# Substitutions in a minibinder against a Clostridioides difficile cell surface protein

The starting design is a 93-residue minibinder that lies edge to edge with a strand of its target, a cell surface protein from Clostridioides difficile (possibly a single domain of it). All structures and outcomes here are computed, and none rests on a measured affinity.

Target: MVGVSPVPVYAIGGESTLSDYIVSRYRATRIGGVDRYQTNKNVIEKFYNGAKEFYITSGDDLVYALVASPLAKNAPVVLVSNKSDKSILSGASKVTAIGISDKSIIEQCLDAVKK

Starting design: SAFLARLIPYKGGLMALIIFLKKKLSKKQREEILNLIDEIIEAAQKHGKNLQVIIVGVDDEELKAITGSSMSDEEYYEVMLKQLKEIIEEVKQ

Modelled complex:
């Protein structure tokens, strides 16, 4: 690598999903949690610290929820379920739902905004 | 979209290699995939490309959500190898 720019490697996921072998091989920065919802929260805290506007989704938008959102929206995507921690939404100025039909999830997110 | 590995251009000439790495792989399959990732990194450095690599660990449920279908371990492996080999050539340009 001498004389060239380093290639940063990020390992998204906890040890049970991506072993320490992967992290050590690339000298990667691990970003992970106990499940996909906590991993998503940690990605947002790392790359979108201070965000006040969010998209929320349940289900299939894993790419946008786990990595930076390069698609010009400039707001992070929060993965939500009925049981997930929604505290990252606290104090949000705008929350936009993508493909969520479960009213209890939406209500939980609105409650989280007020805390 | 059915990508398991993709090179995405960012602003300012930065490229991001995003890889959805399956949790359960045989040792041989994992090493072959990692060796191709090594080759992409080396090619980017040799050709002066501004690259970052994002490896996302996924289980079967997450993989089904990403690809829109269930993939056998062998299908995953074959698609991943193909996509990584294509990316190696893309980086060299």

In the binder's third strand, Val53, Ile55 and Gly57 form backbone hydrogen bonds with target Pro8, Tyr10 and Ile12. On one side, the binder's first helix covers target Tyr21, Arg25 and Tyr26. On the other, its first two strands and second helix reach target Arg36, Val63, Val67 and Pro70.

Substitutions are in the binder. Each variant is built on and compared with the reference, the best design so far, which is initially the starting design.

## 1. K11Q/G48K/I66E

Binder Lys11 and Gly48 have no persistent target contacts, and Ile66 only grazes target Leu62. Predicted affinity is essentially unchanged, so the reference stands. Glu66 rests against target Val63, while the other two positions remain uninvolved, suggesting that this rim tolerates charge.

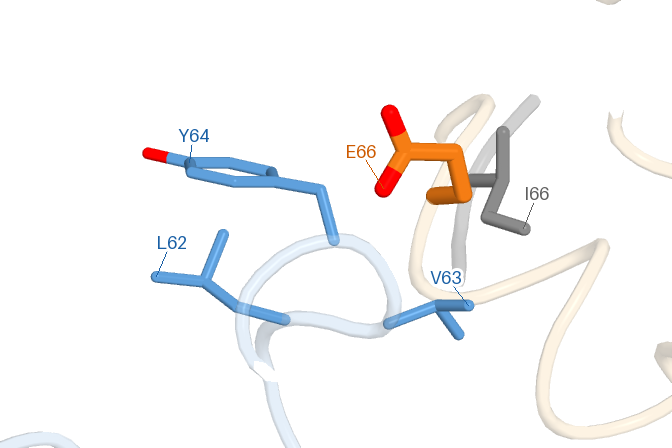
I66E beside target Leu62, Val63 and Tyr64, with the old side chain gray, the new one orange and target residues blue. These views use one predicted model apiece and draw its polar contacts as dashes; some don't hold up in repeat predictions, and the text doesn't count them.

## 2. Y10M/K23L/V56Y

Binder Tyr10 lies against target Pro70, Lys23 brushes target Ser16 and Thr17, and Val56 contacts target Ile12. The set is predicted to be harmless but no improvement, and is dropped. Binder Tyr56 spans target Ile12, Leu66 and Pro70, and Leu23 meets target Leu18. Met10 loses contact, perhaps offsetting these gains.

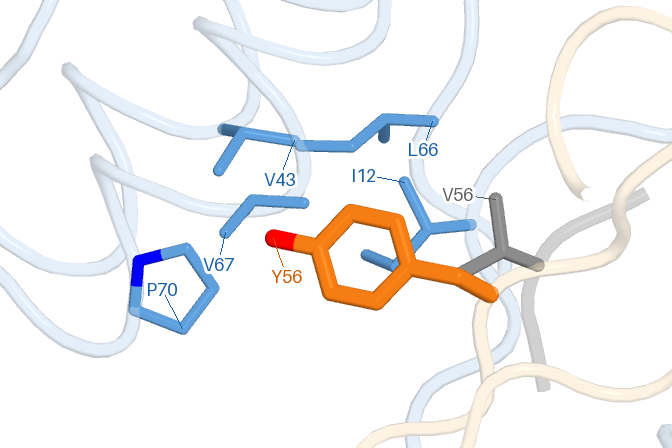
V56Y with target Ile12, Leu66 and Pro70.

## 3. I41L/Q45N/L51K

Binder Ile41, Gln45 and Leu51 surround target Val7, with Ile41 also touching target Tyr26 and Gln45 target Val4. The variant is predicted to bind about as tightly as the reference, which stays. Binder Leu41 contacts target Val9 and Tyr26, Asn45 hydrogen-bonds to the target Val7 backbone, and Lys51 withdraws. This edge appears adaptable.

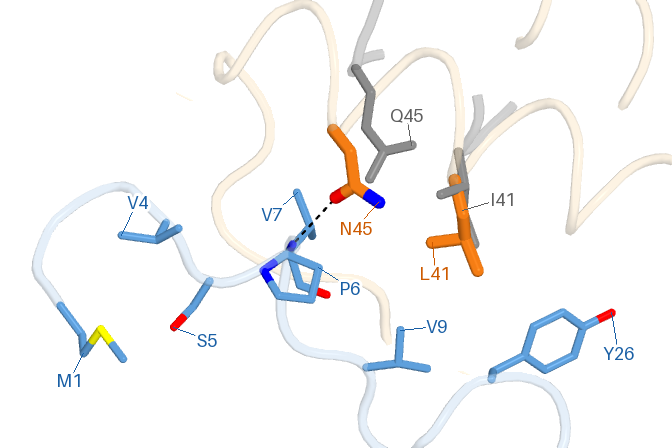
Q45N and I41L with target Val4, Val7, Val9 and Tyr26.

## 4. Y10W/L34V/V58G

Binder Tyr10 contacts target Pro70, Leu34 nestles among target Tyr21, Arg25 and Tyr26, and Val58 skims target Thr17. The substitutions are expected neither to help nor to hurt, and are not kept. Binder Trp10 moves to target Phe47, possibly compensating for the shorter Val34, which packs only against target Arg25 but keeps its backbone bond to target Tyr26.

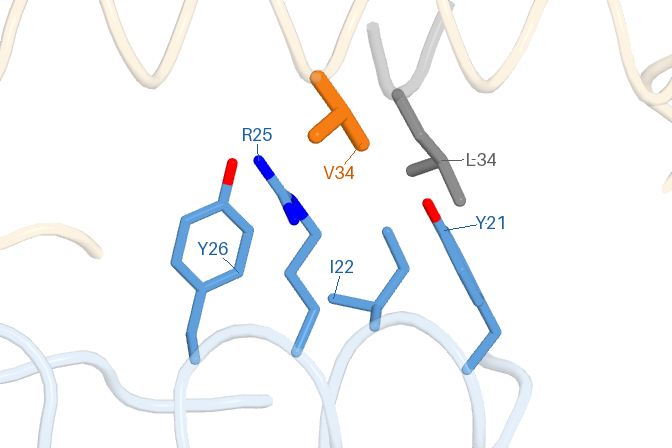
L34V with target Tyr21, Ile22, Arg25 and Tyr26.

## 5. V58P/E62D/K64E

Binder Val58 is marginally in contact with target Thr17, Glu62 forms a salt bridge with target Arg36 and touches target Leu62, and Lys64 has no steady partner. Predicted affinity holds level, and the reference remains. Binder Asp62 preserves the salt bridge and the other positions stay peripheral, which probably explains the tie.

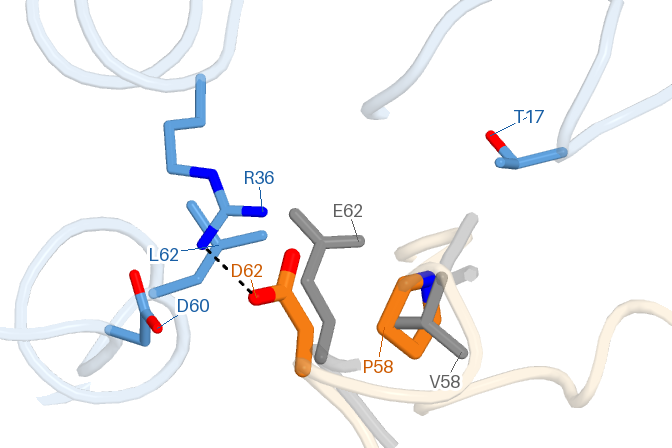
E62D and V58P with target Thr17, Arg36, Asp60 and Leu62.

## 6. F20Y/L34M/E62A

Binder Phe20 rests on target Val63, Leu34 sits against the target's Tyr21–Tyr26 helix, and Glu62 pairs with target Arg36. No clear change in binding is predicted, so nothing carries forward. Binder Tyr20 shifts to target Tyr64, and Met34 adds target Ile22. Ala62 gives up the salt bridge, which therefore seems dispensable, unless the new packing masks its loss.

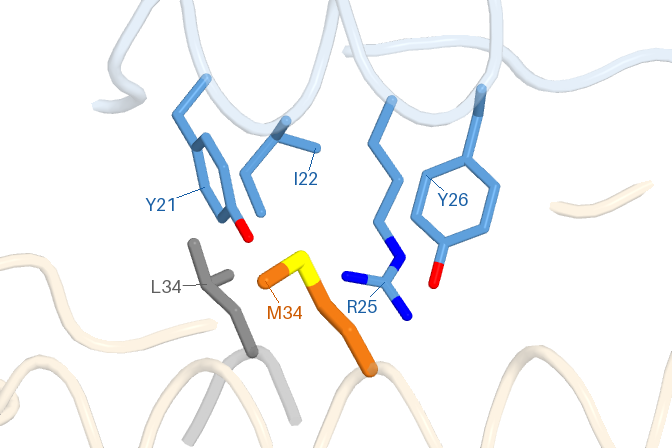
L34M with target Tyr21, Ile22, Arg25 and Tyr26.

## 7. Y10F/F20M/E62D

Binder Tyr10, Phe20 and Glu62 engage target Pro70, Val63 and Arg36, respectively. The complex is predicted to be about equally stable, leaving the reference in place. Binder Phe10 moves to target Leu71, Met20 stays on target Val63, and Asp62 retains the salt bridge, apparently trading like for like.

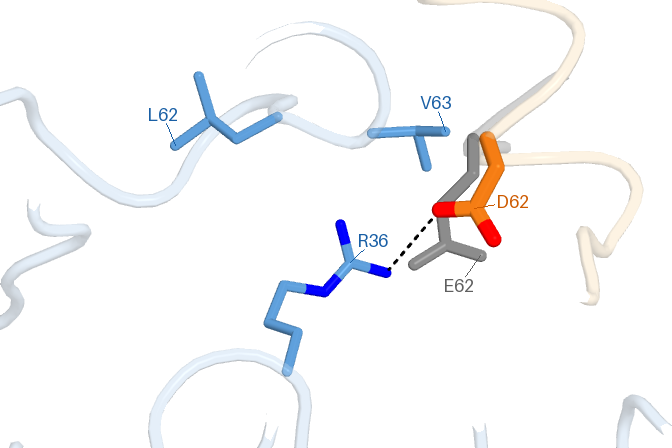
E62D with target Arg36, Leu62 and Val63.

## 8. F20L/R30Y/V53R

Binder Phe20 touches target Val63, and Arg30 grazes target Ile22. Binder Val53 packs against target Val9 and bonds to the backbone on either side of it. Predicted affinity decreases, and the variant is discarded. The pose shifts, with binder Leu20 now on target Leu18 and Ile22, and Tyr30 still peripheral. Binder Arg53 contacts target Tyr10 and Phe47 without the former backbone bonds. A long, charged side chain plausibly disrupts the strand pairing, although V53R is not tested alone.

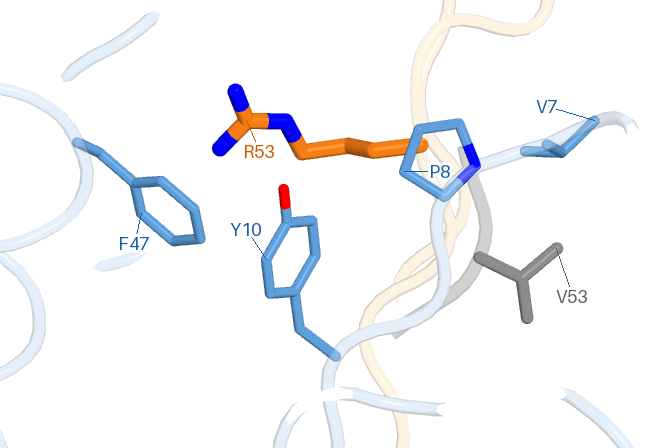
V53R with target Val7, Pro8, Tyr10 and Phe47, the old binder laid onto the new pose.

## 9. N35D/G57F/E62D

Binder Asn35 hydrogen-bonds to target Arg25, Gly57 to the target Ile12 backbone, and Glu62 pairs with target Arg36. The predicted effect is neutral, and the reference is retained. Binder Asp35 forms a salt bridge with target Arg25, while Phe57 keeps its backbone bond and packs against target Ala11, Leu18, Ser19 and Ile22. However, the pose shifts and binder Asp62 loses target Arg36, so gains and losses may cancel.

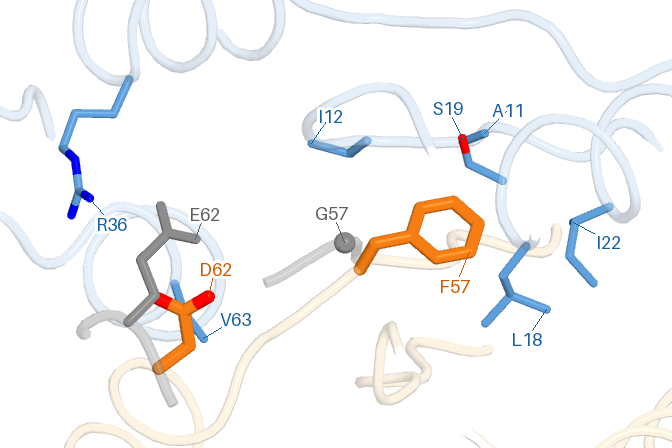
G57F and E62D with target Ala11, Ile12, Leu18, Ser19, Ile22 and Arg36.

## 10. Y10F/F20P/Q52M

Binder Tyr10 contacts target Pro70, Phe20 target Val63, and Gln52 target Pro8. This variant is predicted to bind more tightly and becomes the reference. Binder Phe10 now lies against target Phe47 and Tyr48, Met52 spans target Pro8, Tyr10 and Phe47, and Lys11 gains a hydrogen bond to the target Phe47 backbone. Binder Pro20 makes little contact.

Nonpolar cover over these aromatic residues is a likely source of the gain. Y10F brings no predicted benefit in variant 7, so the combination may matter.

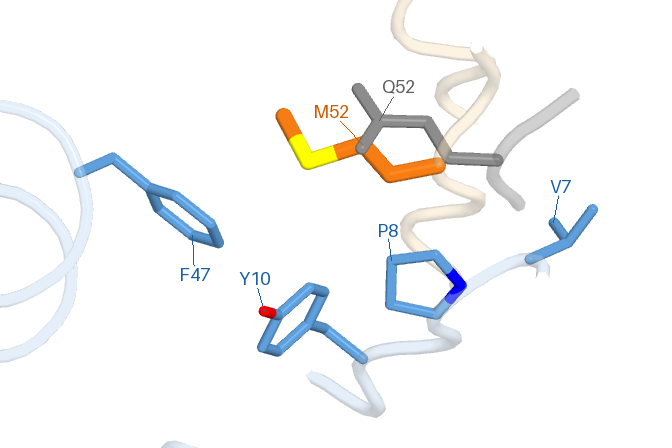
Q52M with target Val7, Pro8, Tyr10 and Phe47.

## 11. R6Y/L51V/V58A

In the new reference, binder Arg6 lies on target Val67, Leu51 on target Val7, and Val58 just reaches target Val63. Predicted affinity decreases sharply, and the set is rejected. No reliable binding arrangement emerges, so contacts cannot explain the loss. Other replacements at binder positions 51 and 58 are tolerated in the starting design, which casts some suspicion on R6Y.

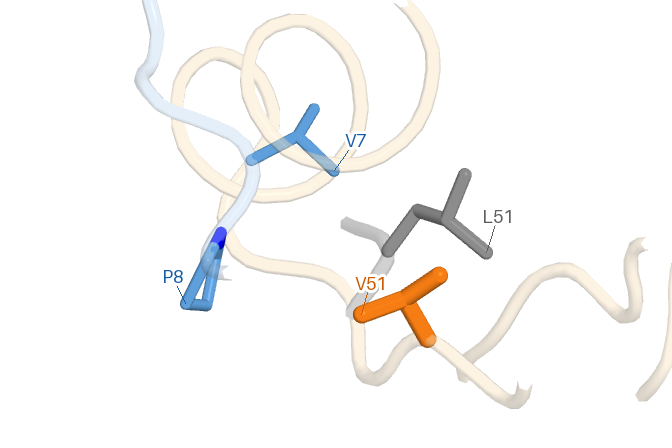
L51V with target Val7 and Pro8, the variant laid onto the reference pose.

## 12. I55S/G57S/I66D

Binder Ile55 and Gly57 pair with the target strand, Ile55 also packs against target Leu18 and Tyr26, and Ile66 touches target Val63. The substitutions are predicted to destabilize the complex severely and are abandoned. The variant cannot be placed on the target with confidence. Since phenylalanine at 57 and glutamate at 66 are tolerated earlier, the likeliest cause is a small, polar serine replacing the hydrophobic anchor at binder position 55.

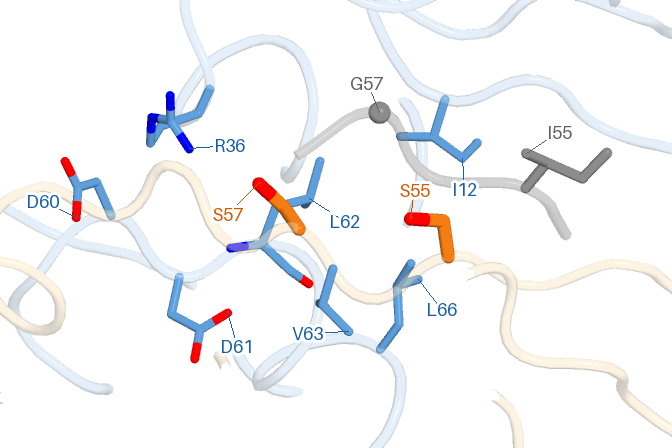
I55S and G57S with target Ile12, Arg36, Leu62 and Val63, the variant laid onto the reference pose.

## 13. F10Y/L21I/L34D

Binder Phe10 covers target Phe47 and Tyr48, Leu21 touches target Leu18, and Leu34 fits among target Tyr21, Ile22, Arg25 and Tyr26. Much weaker binding is predicted, so the reference stays. The modelled placement is too uncertain to assign contacts. Binder position 34 accepts the nonpolar valine and methionine, so burying a charged aspartate there is a plausible cause, though the other substitutions may contribute.

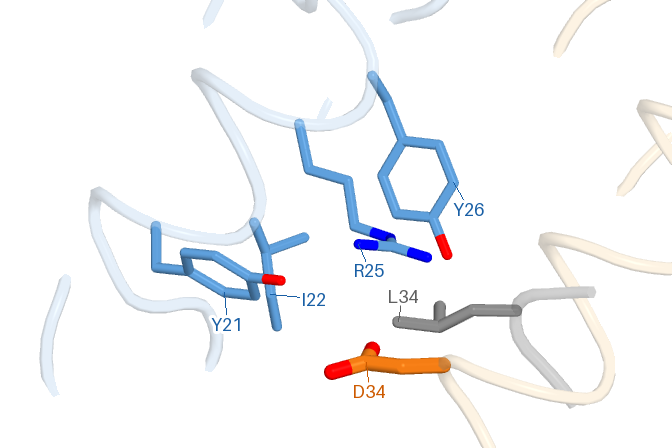
L34D with target Tyr21, Ile22, Arg25 and Tyr26.

## 14. G48K/I66E/S70D

Binder Gly48 and Ser70 sit in loops without lasting target contacts, and Ile66 rests on target Val63. Predicted affinity increases, and all three substitutions enter the reference. Binder Glu66 keeps the contact with target Val63 despite approaching the like-charged target Asp61, and the binder Gly57 backbone gains a hydrogen bond to target Arg36. Binder Lys48 and Asp70 have no steady partners.

These contacts do not clearly explain the gain. G48K and I66E also appear in the neutral variant 1, so S70D, the retained binder Lys11 or the changed background may make the difference.

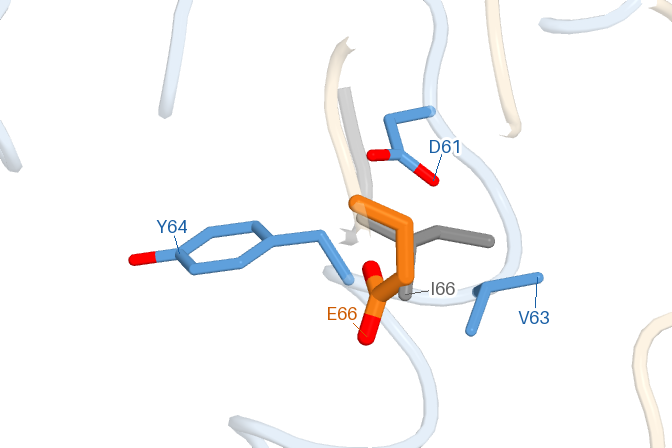
I66E with target Asp61, Val63 and Tyr64.

## 15. R6K/L21D/I41M

Binder Arg6 contacts target Val67, Leu21 target Leu18, and Ile41 target Val7 and Tyr26. Together the substitutions are expected to hurt, and none is kept. Binder Met41 adds target Val9, but Lys6 loses contact and Asp21 leaves target Leu18, only brushing target Thr17. The lost packing at binder positions 6 and 21 probably outweighs the addition.

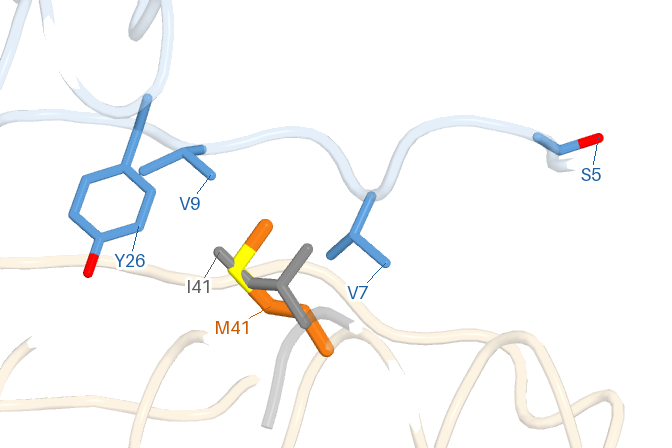
I41M with target Ser5, Val7, Val9 and Tyr26.

## 16. K11G/R30I/E62D

Binder Lys11 bonds to the target Phe47 backbone and touches target Tyr48, Arg30 has no steady partner, and Glu62 pairs with target Arg36 near target Asp60. Predicted affinity scarcely moves, and the reference holds. Binder Gly11 loses the lysine's contacts, Ile30 grazes target Ile22, and Asp62 keeps the salt bridge. Binder Lys11 thus appears nonessential.

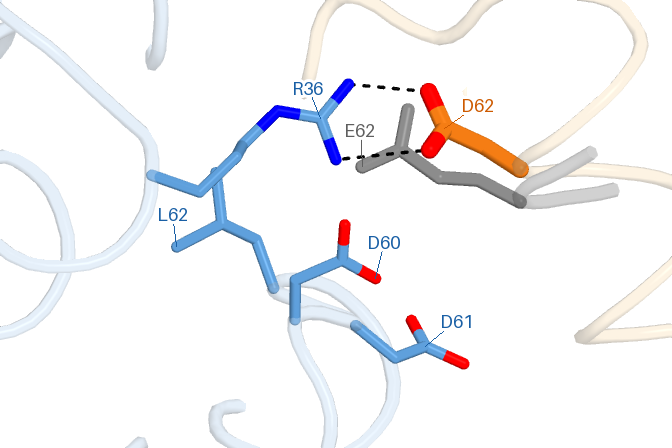
E62D with target Arg36, Asp60, Asp61 and Leu62.

## 17. R6W/L51F/G57Y

Binder Arg6 rests on target Val67, Leu51 on target Val7, and the Gly57 backbone bonds to target Ile12 and Arg36. The variant is predicted to bind more weakly and is set aside. It adopts a different pose, with binder Trp6 against target Tyr10, Ile12, Ile31, Val43 and Leu66, and both Phe51 and Tyr57 disengaged. The tryptophan may compete for surface that the binder's third strand otherwise occupies.

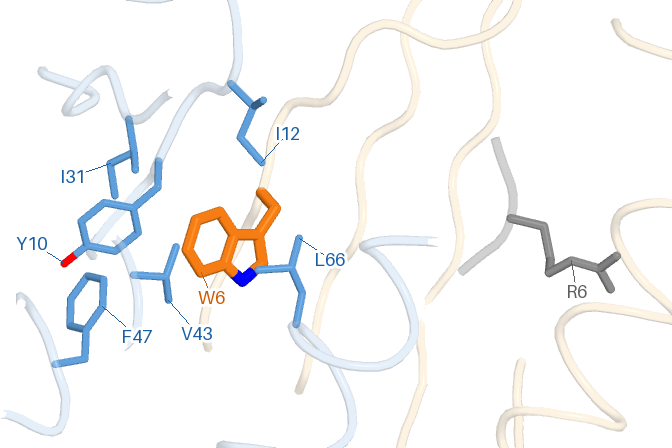
R6W with target Tyr10, Ile12, Ile31, Val43 and Leu66, the old binder laid onto the new pose.

## The final design and what the target favors

The best design is variant 14, which carries Y10F/F20P/G48K/Q52M/I66E/S70D. It is predicted to bind much more tightly than the starting design, through a confidently modelled interface.

Final design: SAFLARLIPFKGGLMALIIPLKKKLSKKQREEILNLIDEIIEAAQKHKKNLMVIIVGVDDEELKAETGSDMSDEEYYEVMLKQLKEIIEEVKQ

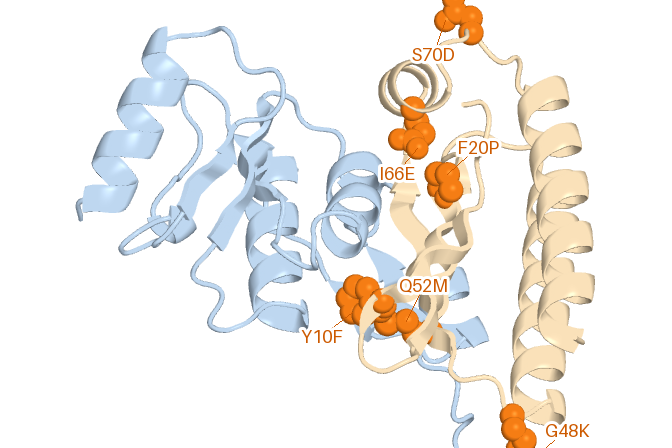
The whole final complex, with the target pale blue, the binder pale orange and side chains that differ from the start as orange spheres.

The predictions favor an intact strand pairing with target Pro8 through Ile12, with hydrophobic side chains at binder positions 53 and 55. They also favor nonpolar residues at binder 21, 34 and 41, covering target Leu18, Tyr26 and their neighbors. Binder Glu31, Asn35 and Asp38 supply polar partners for target Arg25. Across the strand, binder Phe10 and Met52 suit the aromatic patch around target Phe47. The rim is more permissive: binder 62 tolerates glutamate, aspartate or alanine, and 66 accepts glutamate.

Because every variant combines substitutions, the cautions are inferences. The predictions argue against charged or small polar side chains at binder 21, 34, 53 and 55, and against replacing binder Arg6, which is changed only in variants predicted to bind more weakly. They also give little reason to add aromatic bulk that moves the binder away from its strand-paired pose.